# Editing a minibinder against a BON domain-containing protein from Motilibacter

Target sequence: MSNWLTTARGNLVNLEQCVSIYVEQVPSDGAWGLRAEVVAGPANTVLGLGRFADEASARLALDAVRKRVAGLTSAHLDLRDEPSNW

Starting binder: SLEERFARIVAGMSPSKRADLIEKLEDRFEEAEKKGNFGGIKSPESAREVKRLLQRASILGSRTLSDPEFIRSLARLFPEGVEAALRQAQ

The predicted pose of the binder on its target:
């Protein structure tokens, strides 16, 4: 089975279809977003994977994604389980 | 009109800002659901349609805001939420 992630909204995202995955602060409310640029037909789309109360929490979530993509972990990654969700 | 303003503002947004705007729209709808005031939504049928539109936006991401029918429908069905989200995202 390929690398799938459950987002904070409960959707499944295929990590093999992600061009990039990154952390970005939302200026309007100070949340730290974990975002992905995903292949979506003729042009890519940007998805919010989760929002976090602080940068450290967002970066831990990104590190969990990195480990899953690298095959360092095998458990399904569900971002609803990550601490400090927004 | 609100629809025209929504389209103009979105047209000037990067994909990242569009993703932010979608999150703000989702937040406004969740608030409206919790309060039971519908945020200017006129019927339960319209509320279900707004929820469907926002679920679609959650799945498709920033590209959803390139769809003129999404813009028109949300401005028509959820005007107070659109107004609030545009203020917050700017």
């Amino acid at each position: 089975m390929s690398n799938w992630l459950t987002t904070a909204r409960g959707n499944l995202v295929n990590l093999e279809q992600c061009v990039s995955i990154y952390v970005e602060q939302v200026p309007s409310d100070g949340a730290w977003g974990l975002r992905a640029e995903v292949v979506a037909g003729p042009a890519n789309t940007v998805l919010g994977l989760g929002r976090f109360a602080d940068e450290a929490s967002a970066r831990l979530a990104l590190d969990a994604v990195r480990k899953r993509v690298a095959g360092l972990t095998s458990a399904h990654l569900d971002l609803r389980d990550e601490p400090s969700n927004w | 009109s609100l629809e025209e303003r929504f389209a103009r503002i979105v047209a000037g947004m990067s994909p990242s800002k569009r993703a932010d705007l979608i999150e703000k729209l989702e937040d406004r709808f969740e608030e409206a659901e919790k309060k039971g005031n519908f945020g200017g939504i006129k019927s339960p049928e319209s509320a279900r349609e707004v929820k469907r539109l926002l679920q679609r936006a959650s799945i498709l991401g920033s590209r959803t805001l390139s769809d003129p029918e999404f813009i028109r429908s949300l401005a028509r069905l959820f005007p107070e939420g659109v107004e609030a989200a545009l203020r917050q995202a700017q």

All structures and binding outcomes here are computer predictions, not measurements.

## Glu23 to Tyr and Gln88 to Tyr

Is a binder with Glu23 to Tyr and Gln88 to Tyr expected to keep, gain or lose binding? It is likely to lose a great deal. Glu23, in the binder's second helix, forms a salt bridge with target Arg35 and rests against Arg51, while Gln88 only grazes the target. Losing that charge is a plausible cause, but the variant cannot be placed reliably. The starting binder remains the working design.

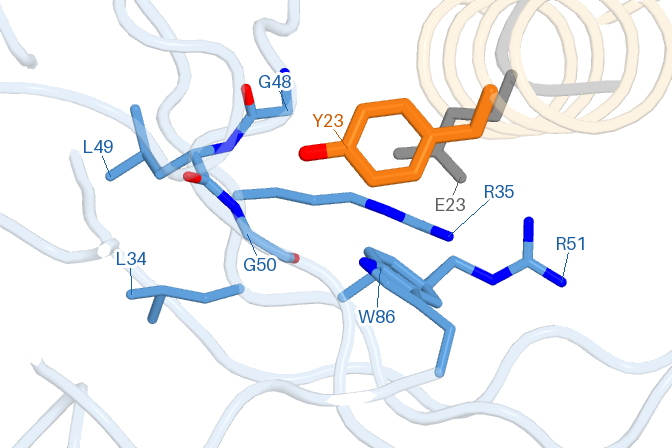
Glu23 to Tyr near target Arg35 and Arg51, with the old side chain gray, the new one orange and target residues blue. Dashes in these pictures mark polar contacts in a single prediction; the text follows the consensus of the predictions, so the two can differ.

## Ala19 to Phe and Leu60 to Phe

Do Ala19 to Phe and Leu60 to Phe make the association less stable? No, predicted stability is about the same. Phe19 extends alanine's contact with target Val46 to Leu47 and Gly48, but binder residues 60, 62 and 63 lose their backbone hydrogen bonds to target Thr45. Gain and loss may cancel, and neither edit is kept.

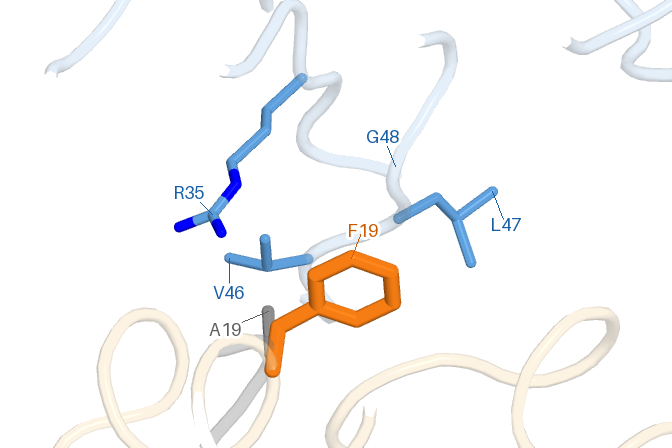
Ala19 to Phe beside target Val46, Leu47 and Gly48.

## Glu23 to Tyr and Arg63 to Tyr

Would the binder bind better or worse after Glu23 to Tyr and Arg63 to Tyr? Far worse, the model suggests, and no dependable pose emerges. Besides the Glu23 charge, this step removes an arginine that hydrogen-bonds to the backbone of target Ala40 and Ala43. We cannot divide the blame.

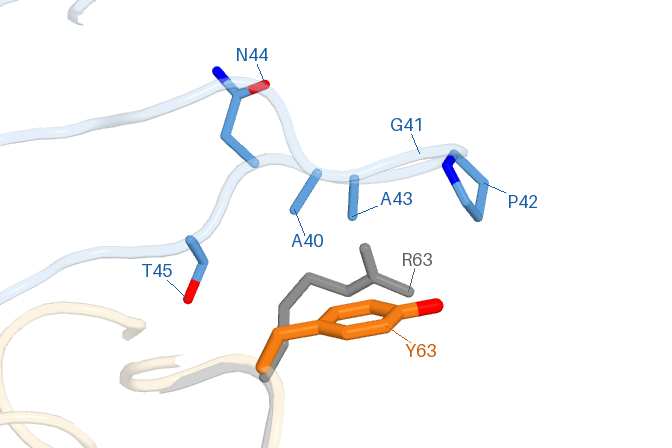
Arg63 to Tyr beside the target stretch from Ala40 to Thr45.

## Ser58 to Thr and Ser62 to His

What happens when the binder carries Ser58 to Thr and Ser62 to His? Predicted binding deteriorates sharply, and the placement becomes uncertain. Ser58 hydrogen-bonds to target Asn11, while Ser62 grips the strand at Thr45 and Val46 through backbone and side-chain hydrogen bonds. So close an approach may leave no room for histidine, though Thr58 could contribute too.

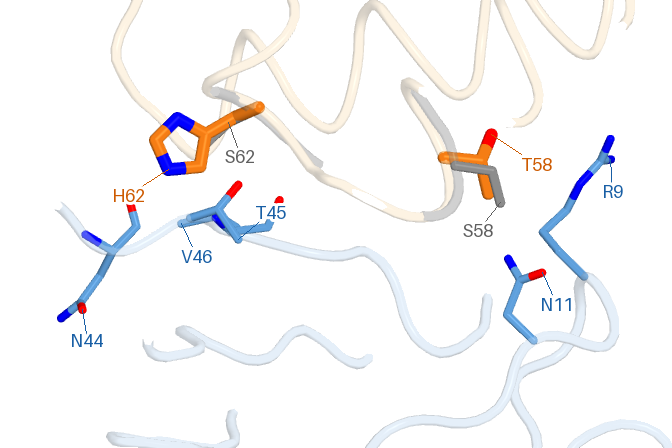
Ser62 to His and Ser58 to Thr, laid onto the earlier pose, near target Asn11, Thr45 and Val46.

## Arg63 to Leu

Should we expect Arg63 to Leu, in the binder's fourth helix, to keep, gain or lose binding? It is likely to gain. Leucine gives up the hydrogen bonds to target Ala40 and Ala43, yet still lies against Ala43, Asn44 and Thr45 and keeps the backbone bond to Thr45. A compact nonpolar side chain seems to suit this uncharged patch better than a long, charged one. This becomes the working design.

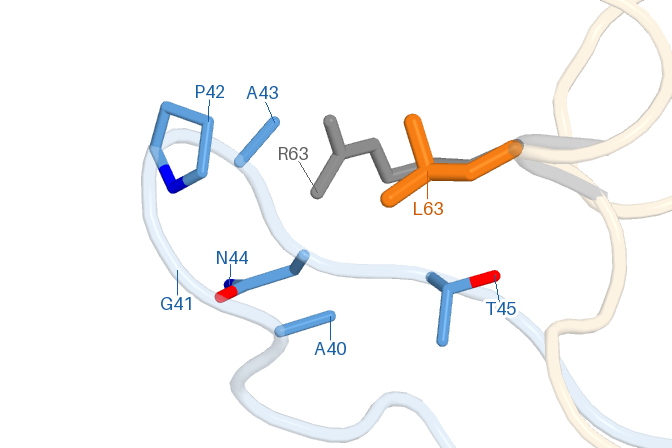
Arg63 to Leu beside target Ala40, Ala43, Asn44 and Thr45.

## Asp20 to Asn

Does Asp20 to Asn destabilize the complex? No, its computed stability hardly changes. In the working design, Asp20 touches target Val26 and hydrogen-bonds to Ser28. Asparagine bonds to target Arg35 instead, while binder Ser16 loses its bonds to that arginine. This looks like an even trade, and Asp20 stays.

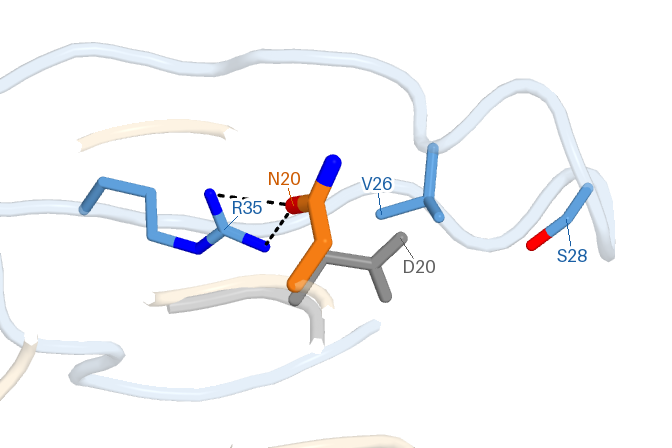
Asp20 to Asn among target Val26, Ser28 and Arg35.

## Glu23 to Tyr and Ala89 to Thr

Is binding better or worse after Glu23 to Tyr and Ala89 to Thr? The prediction is much worse, with no trustworthy pose. Ala89 merely brushes target Ser28. Tyr23 has now fared badly with three different partner edits, which points to the loss of glutamate beside target Arg35.

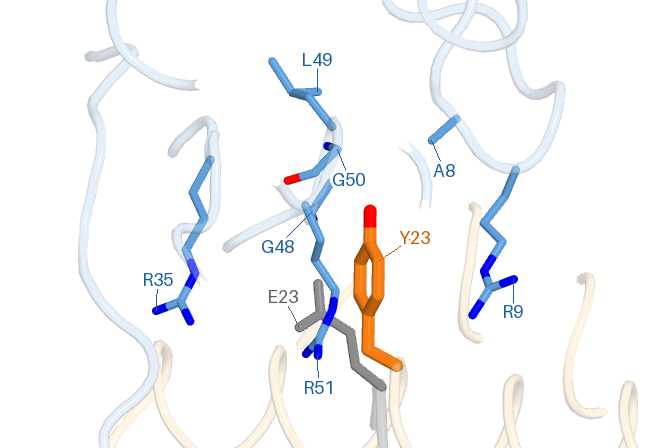
Glu23 to Tyr near target Arg9, Arg35 and Arg51.

## Ile59 to Gln and Leu60 to Glu

What do Ile59 to Gln and Leu60 to Glu, in the third helix, do to binding? It probably improves, according to the model. Gln59 adds a faint touch of target Leu12 to those with Asn11 and Leu47, and Glu60 keeps the backbone bond to Thr45. These contacts hardly explain the gain; polar side chains may simply suit partly exposed positions. Both edits join the working design.

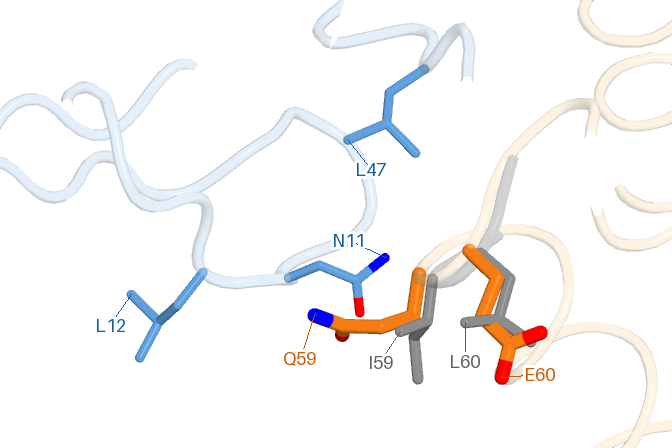
Leu60 to Glu and Ile59 to Gln near target Asn11, Leu12 and Leu47.

## Glu23 to Leu and Glu60 to Leu

Will Glu23 to Leu with Glu60 to Leu keep, gain or lose binding? A heavy loss is predicted, and the binder finds no convincing position. Glu23 now forms salt bridges with both target Arg35 and Arg51, which leucine cannot do. Earlier designs docked confidently with Leu60, so suspicion falls mainly on Leu23.

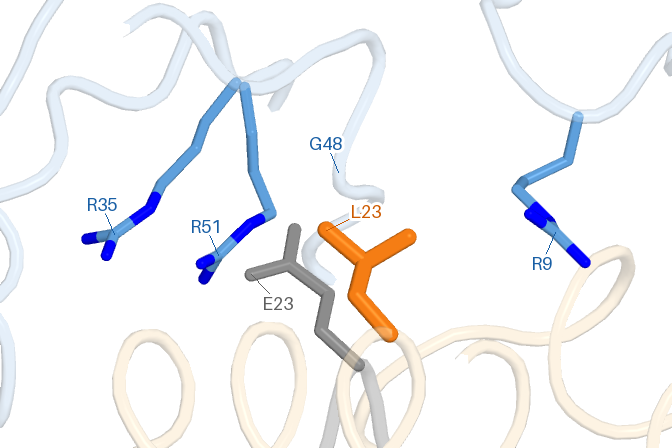
Glu23 to Leu near target Arg35, Gly48 and Arg51.

## Glu60 to Asn and Leu63 to Arg

Do Glu60 to Asn and Leu63 to Arg make the association less stable? Yes, in the model they do. Arg63 touches target Ala40 and Thr45 but leaves Ala43 and Asn44, and binder residues 60, 62 and 63 all lose their backbone bonds to Thr45. That fits the earlier preference for leucine, although Asn60 may share the cost.

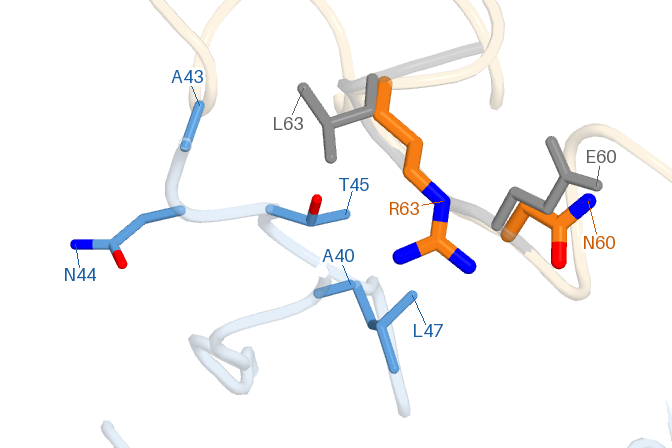
Leu63 to Arg and Glu60 to Asn near target Ala40, Thr45 and Leu47.

## Glu23 to Asp and Leu63 to Pro

Would the binder hold the target more or less tightly after Glu23 to Asp and Leu63 to Pro? Far less tightly, by prediction. The shorter Asp23 still pairs with target Arg35 and Arg51, but Pro63 retains only a contact with Thr45. The backbone bonds from binder residues 60 and 63 to Thr45 vanish, as does the salt bridge from binder Glu26 to target Arg9. Keeping the charge at 23 is not enough here.

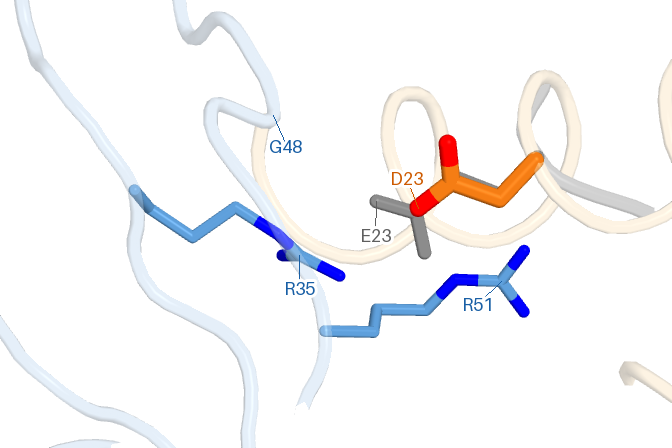
Glu23 to Asp beside target Arg35, Gly48 and Arg51.

## Pro15 to Phe and Ser62 to Leu

What becomes of binding with Pro15 to Phe and Ser62 to Leu? It is expected to fall steeply, and no credible pose is found. Both original residues sit against target Val46, so larger ones may crowd it. Leucine also lacks serine's hydrogen-bonding hydroxyl. Either edit could be responsible.

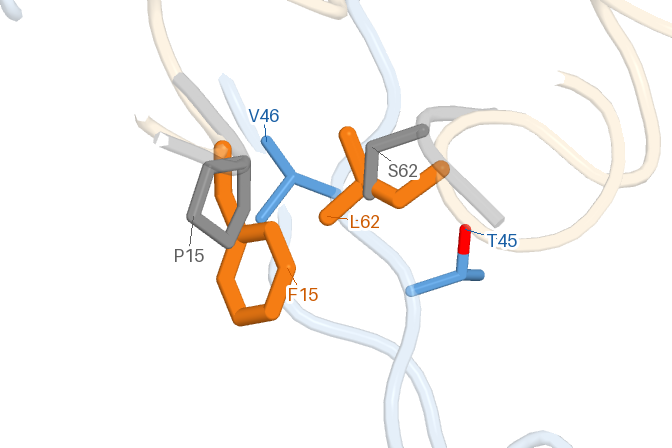
Pro15 to Phe and Ser62 to Leu, laid onto the earlier pose, beside target Thr45 and Val46.

## Leu63 to Pro

Is Leu63 to Pro alone expected to keep, gain or lose binding? It is likely to lose. Proline only skims target Ala40 and Thr45. Backbone bonds from binder residues 60 and 63 to Thr45 disappear, along with Ser62's backbone pairing with target Val46. Rigid and lacking an amide hydrogen, proline probably disturbs this whole segment. The drop is smaller than with Asp23 present, suggesting that shortening Glu23 has its own cost.

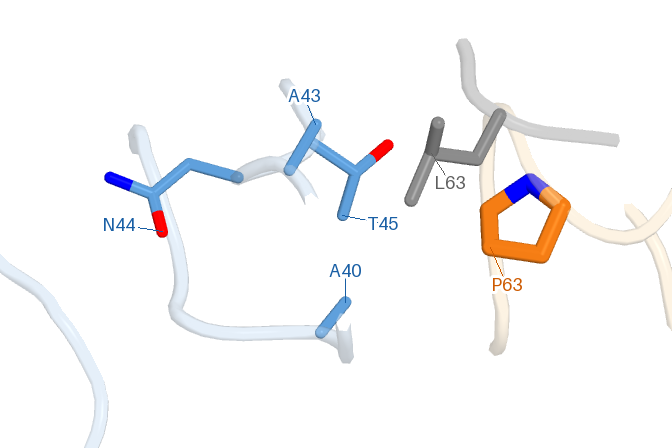
Leu63 to Pro beside target Ala40, Ala43, Asn44 and Thr45.

## Leu63 to Pro and Ala75 to Val

Does Leu63 to Pro with Ala75 to Val weaken the association? Yes, the modelled complex is less stable. Binder position 75 makes no lasting target contact either way. Ser62 gains a hydrogen bond to target Thr45 but loses those to Val46, and the backbone bonds from binder residues 60 and 63 go again. Proline seems sufficient to explain this.

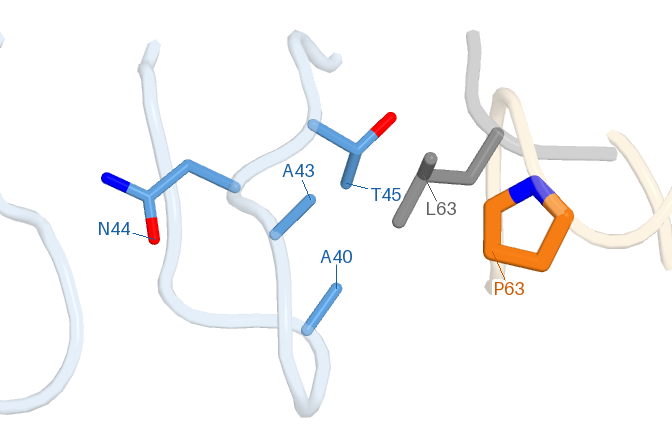
Leu63 to Pro near target Ala43, Asn44 and Thr45.

## Glu26 to Trp

Would the binder do better or worse after Glu26 to Trp? Neither, as predicted binding is similar. Tryptophan stays against target Arg9 without the salt bridge, and binder Ser58 now touches Arg9 but releases Asn11. Binder Glu23 also loses its bridge to target Arg35. An aromatic face against arginine may offset these losses. Glu26 stays.

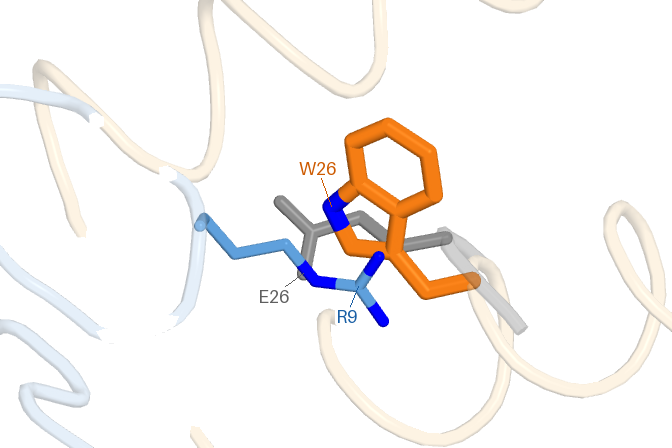
Glu26 to Trp beside target Arg9.

## Asp20 to Tyr and Leu63 to Phe

What happens with Asp20 to Tyr and Leu63 to Phe? Computed binding deteriorates greatly. Tyr20 keeps the contacts with target Val26 and Ser28 and adds Asp29. Phe63 keeps Ala43 and the backbone bond to Thr45, but no longer nestles against Asn44 and Thr45. The rings may fit poorly, though these modest changes do not explain so large a fall.

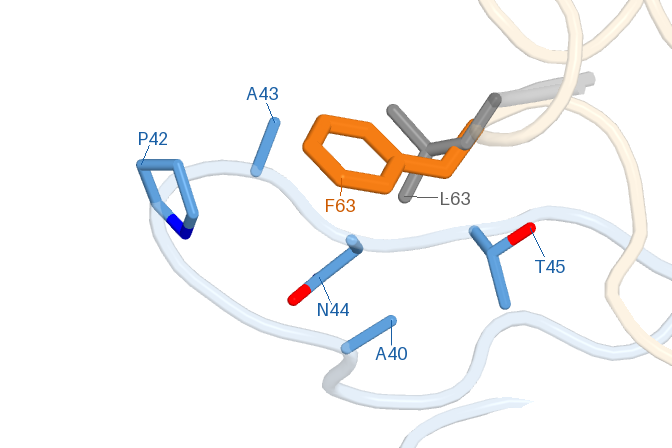
Leu63 to Phe near target Ala43, Asn44 and Thr45.

## Lys24 to Met and Leu63 to Arg

Should Lys24 to Met and Leu63 to Arg keep, gain or lose binding? A loss is expected. Methionine escapes lysine's closeness to the like-charged target Arg51, but forfeits a salt bridge to Asp29 and a hydrogen bond to Ser28. Arg63 bonds to the backbone of target Ala40, again leaving Ala43 and Asn44. Both edits may cost something.

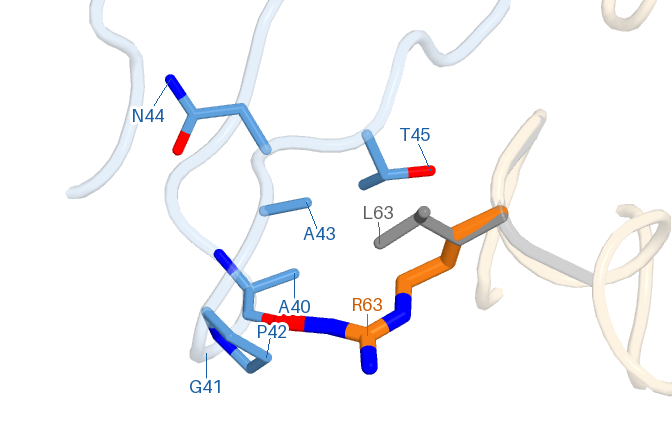
Leu63 to Arg beside target Ala40, Ala43 and Thr45.

## Glu23 to Phe and Glu26 to Asn

Do Glu23 to Phe and Glu26 to Asn make the complex less stable? Yes, far less, the model predicts. Phe23 spreads across target Ala8, Arg9, Gly48, Gly50 and Arg51, and Asn26 hydrogen-bonds to Arg9, but both positions lose their salt bridges. Binder Asp20 replaces Asp27 as a partner of target Arg51, and Ser58 releases target Asn11. Broader contact apparently cannot replace charge pairing among these arginines.

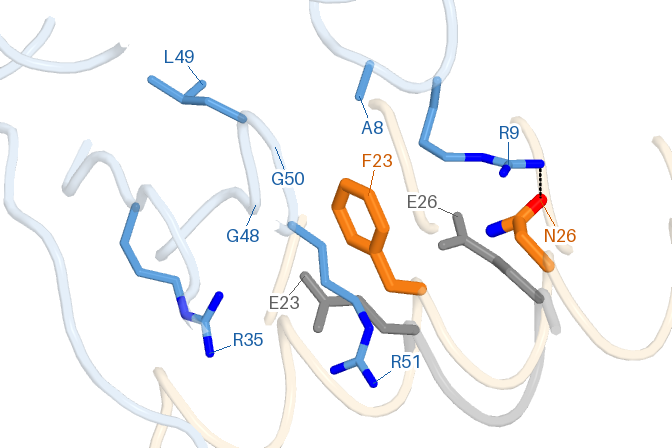
Glu23 to Phe and Glu26 to Asn near target Arg9, Arg35 and Arg51.

## Leu74 to Val and Val82 to Ala

Is binding better or worse after Leu74 to Val and Val82 to Ala? Better, in the prediction. Neither position, in the fifth and sixth helices, contacts the target consistently before or after, so contacts offer no explanation. Smaller side chains might let the binder's helices settle differently. Both edits are carried forward.

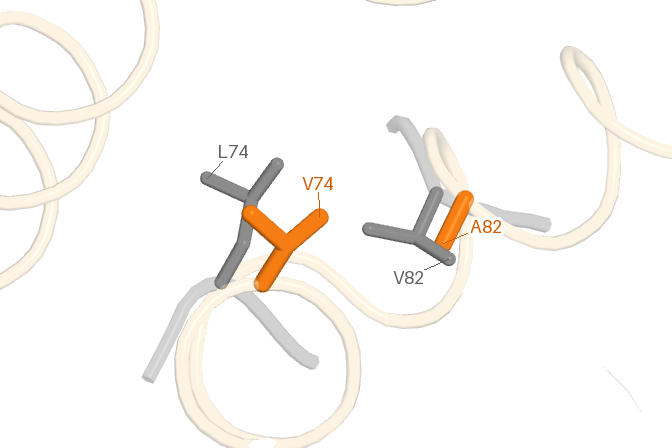
Leu74 to Val and Val82 to Ala, with no target residue close enough to draw.

## The final design and what the target wants

The best design combines Ile59 to Gln, Leu60 to Glu, Arg63 to Leu, Leu74 to Val and Val82 to Ala. It has a confidently modelled interface and is predicted to bind far better than the start.

Final binder: SLEERFARIVAGMSPSKRADLIEKLEDRFEEAEKKGNFGGIKSPESAREVKRLLQRASQEGSLTLSDPEFIRSVARLFPEGAEAALRQAQ

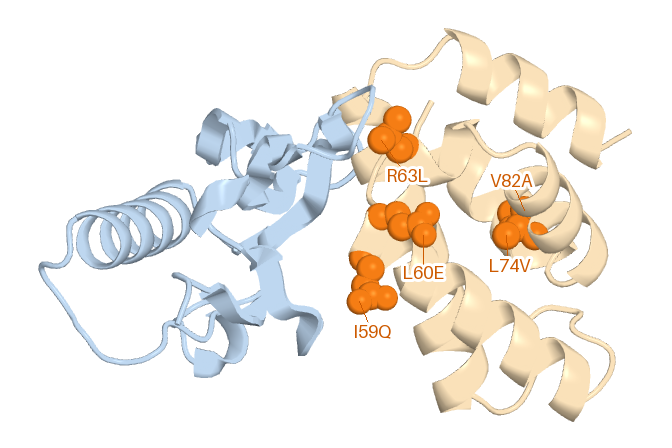
The final complex, with the target pale blue, the binder pale orange and side chains that differ from the start as orange spheres.

The predictions favor an acidic second helix facing the target's arginines: Glu23 at Arg35, Asp27 at Arg51, and Glu26 and Glu30 at Arg9. Every variant replacing binder Glu23 fares far worse, though each has another edit. Binder positions 20 and 26 are more forgiving, accepting asparagine and tryptophan respectively. Alongside them, binder Ser16 hydrogen-bonds to target Glu24 and Arg35, and Lys24 pairs with target Asp29.

The predictions also favor a close backbone grip on target Thr45 and Val46 from binder positions 60, 62 and 63, with a small serine at 62 and leucine at 63. Polar Gln59 and Glu60 help as a pair, while binder Pro15 and Ala19 cover target Val46 and Ser58 bonds to target Asn11. The clearest things to avoid are proline or arginine at 63 and, on evidence from paired edits, any replacement of Glu23, bulk at 62 and aromatic rings at 63.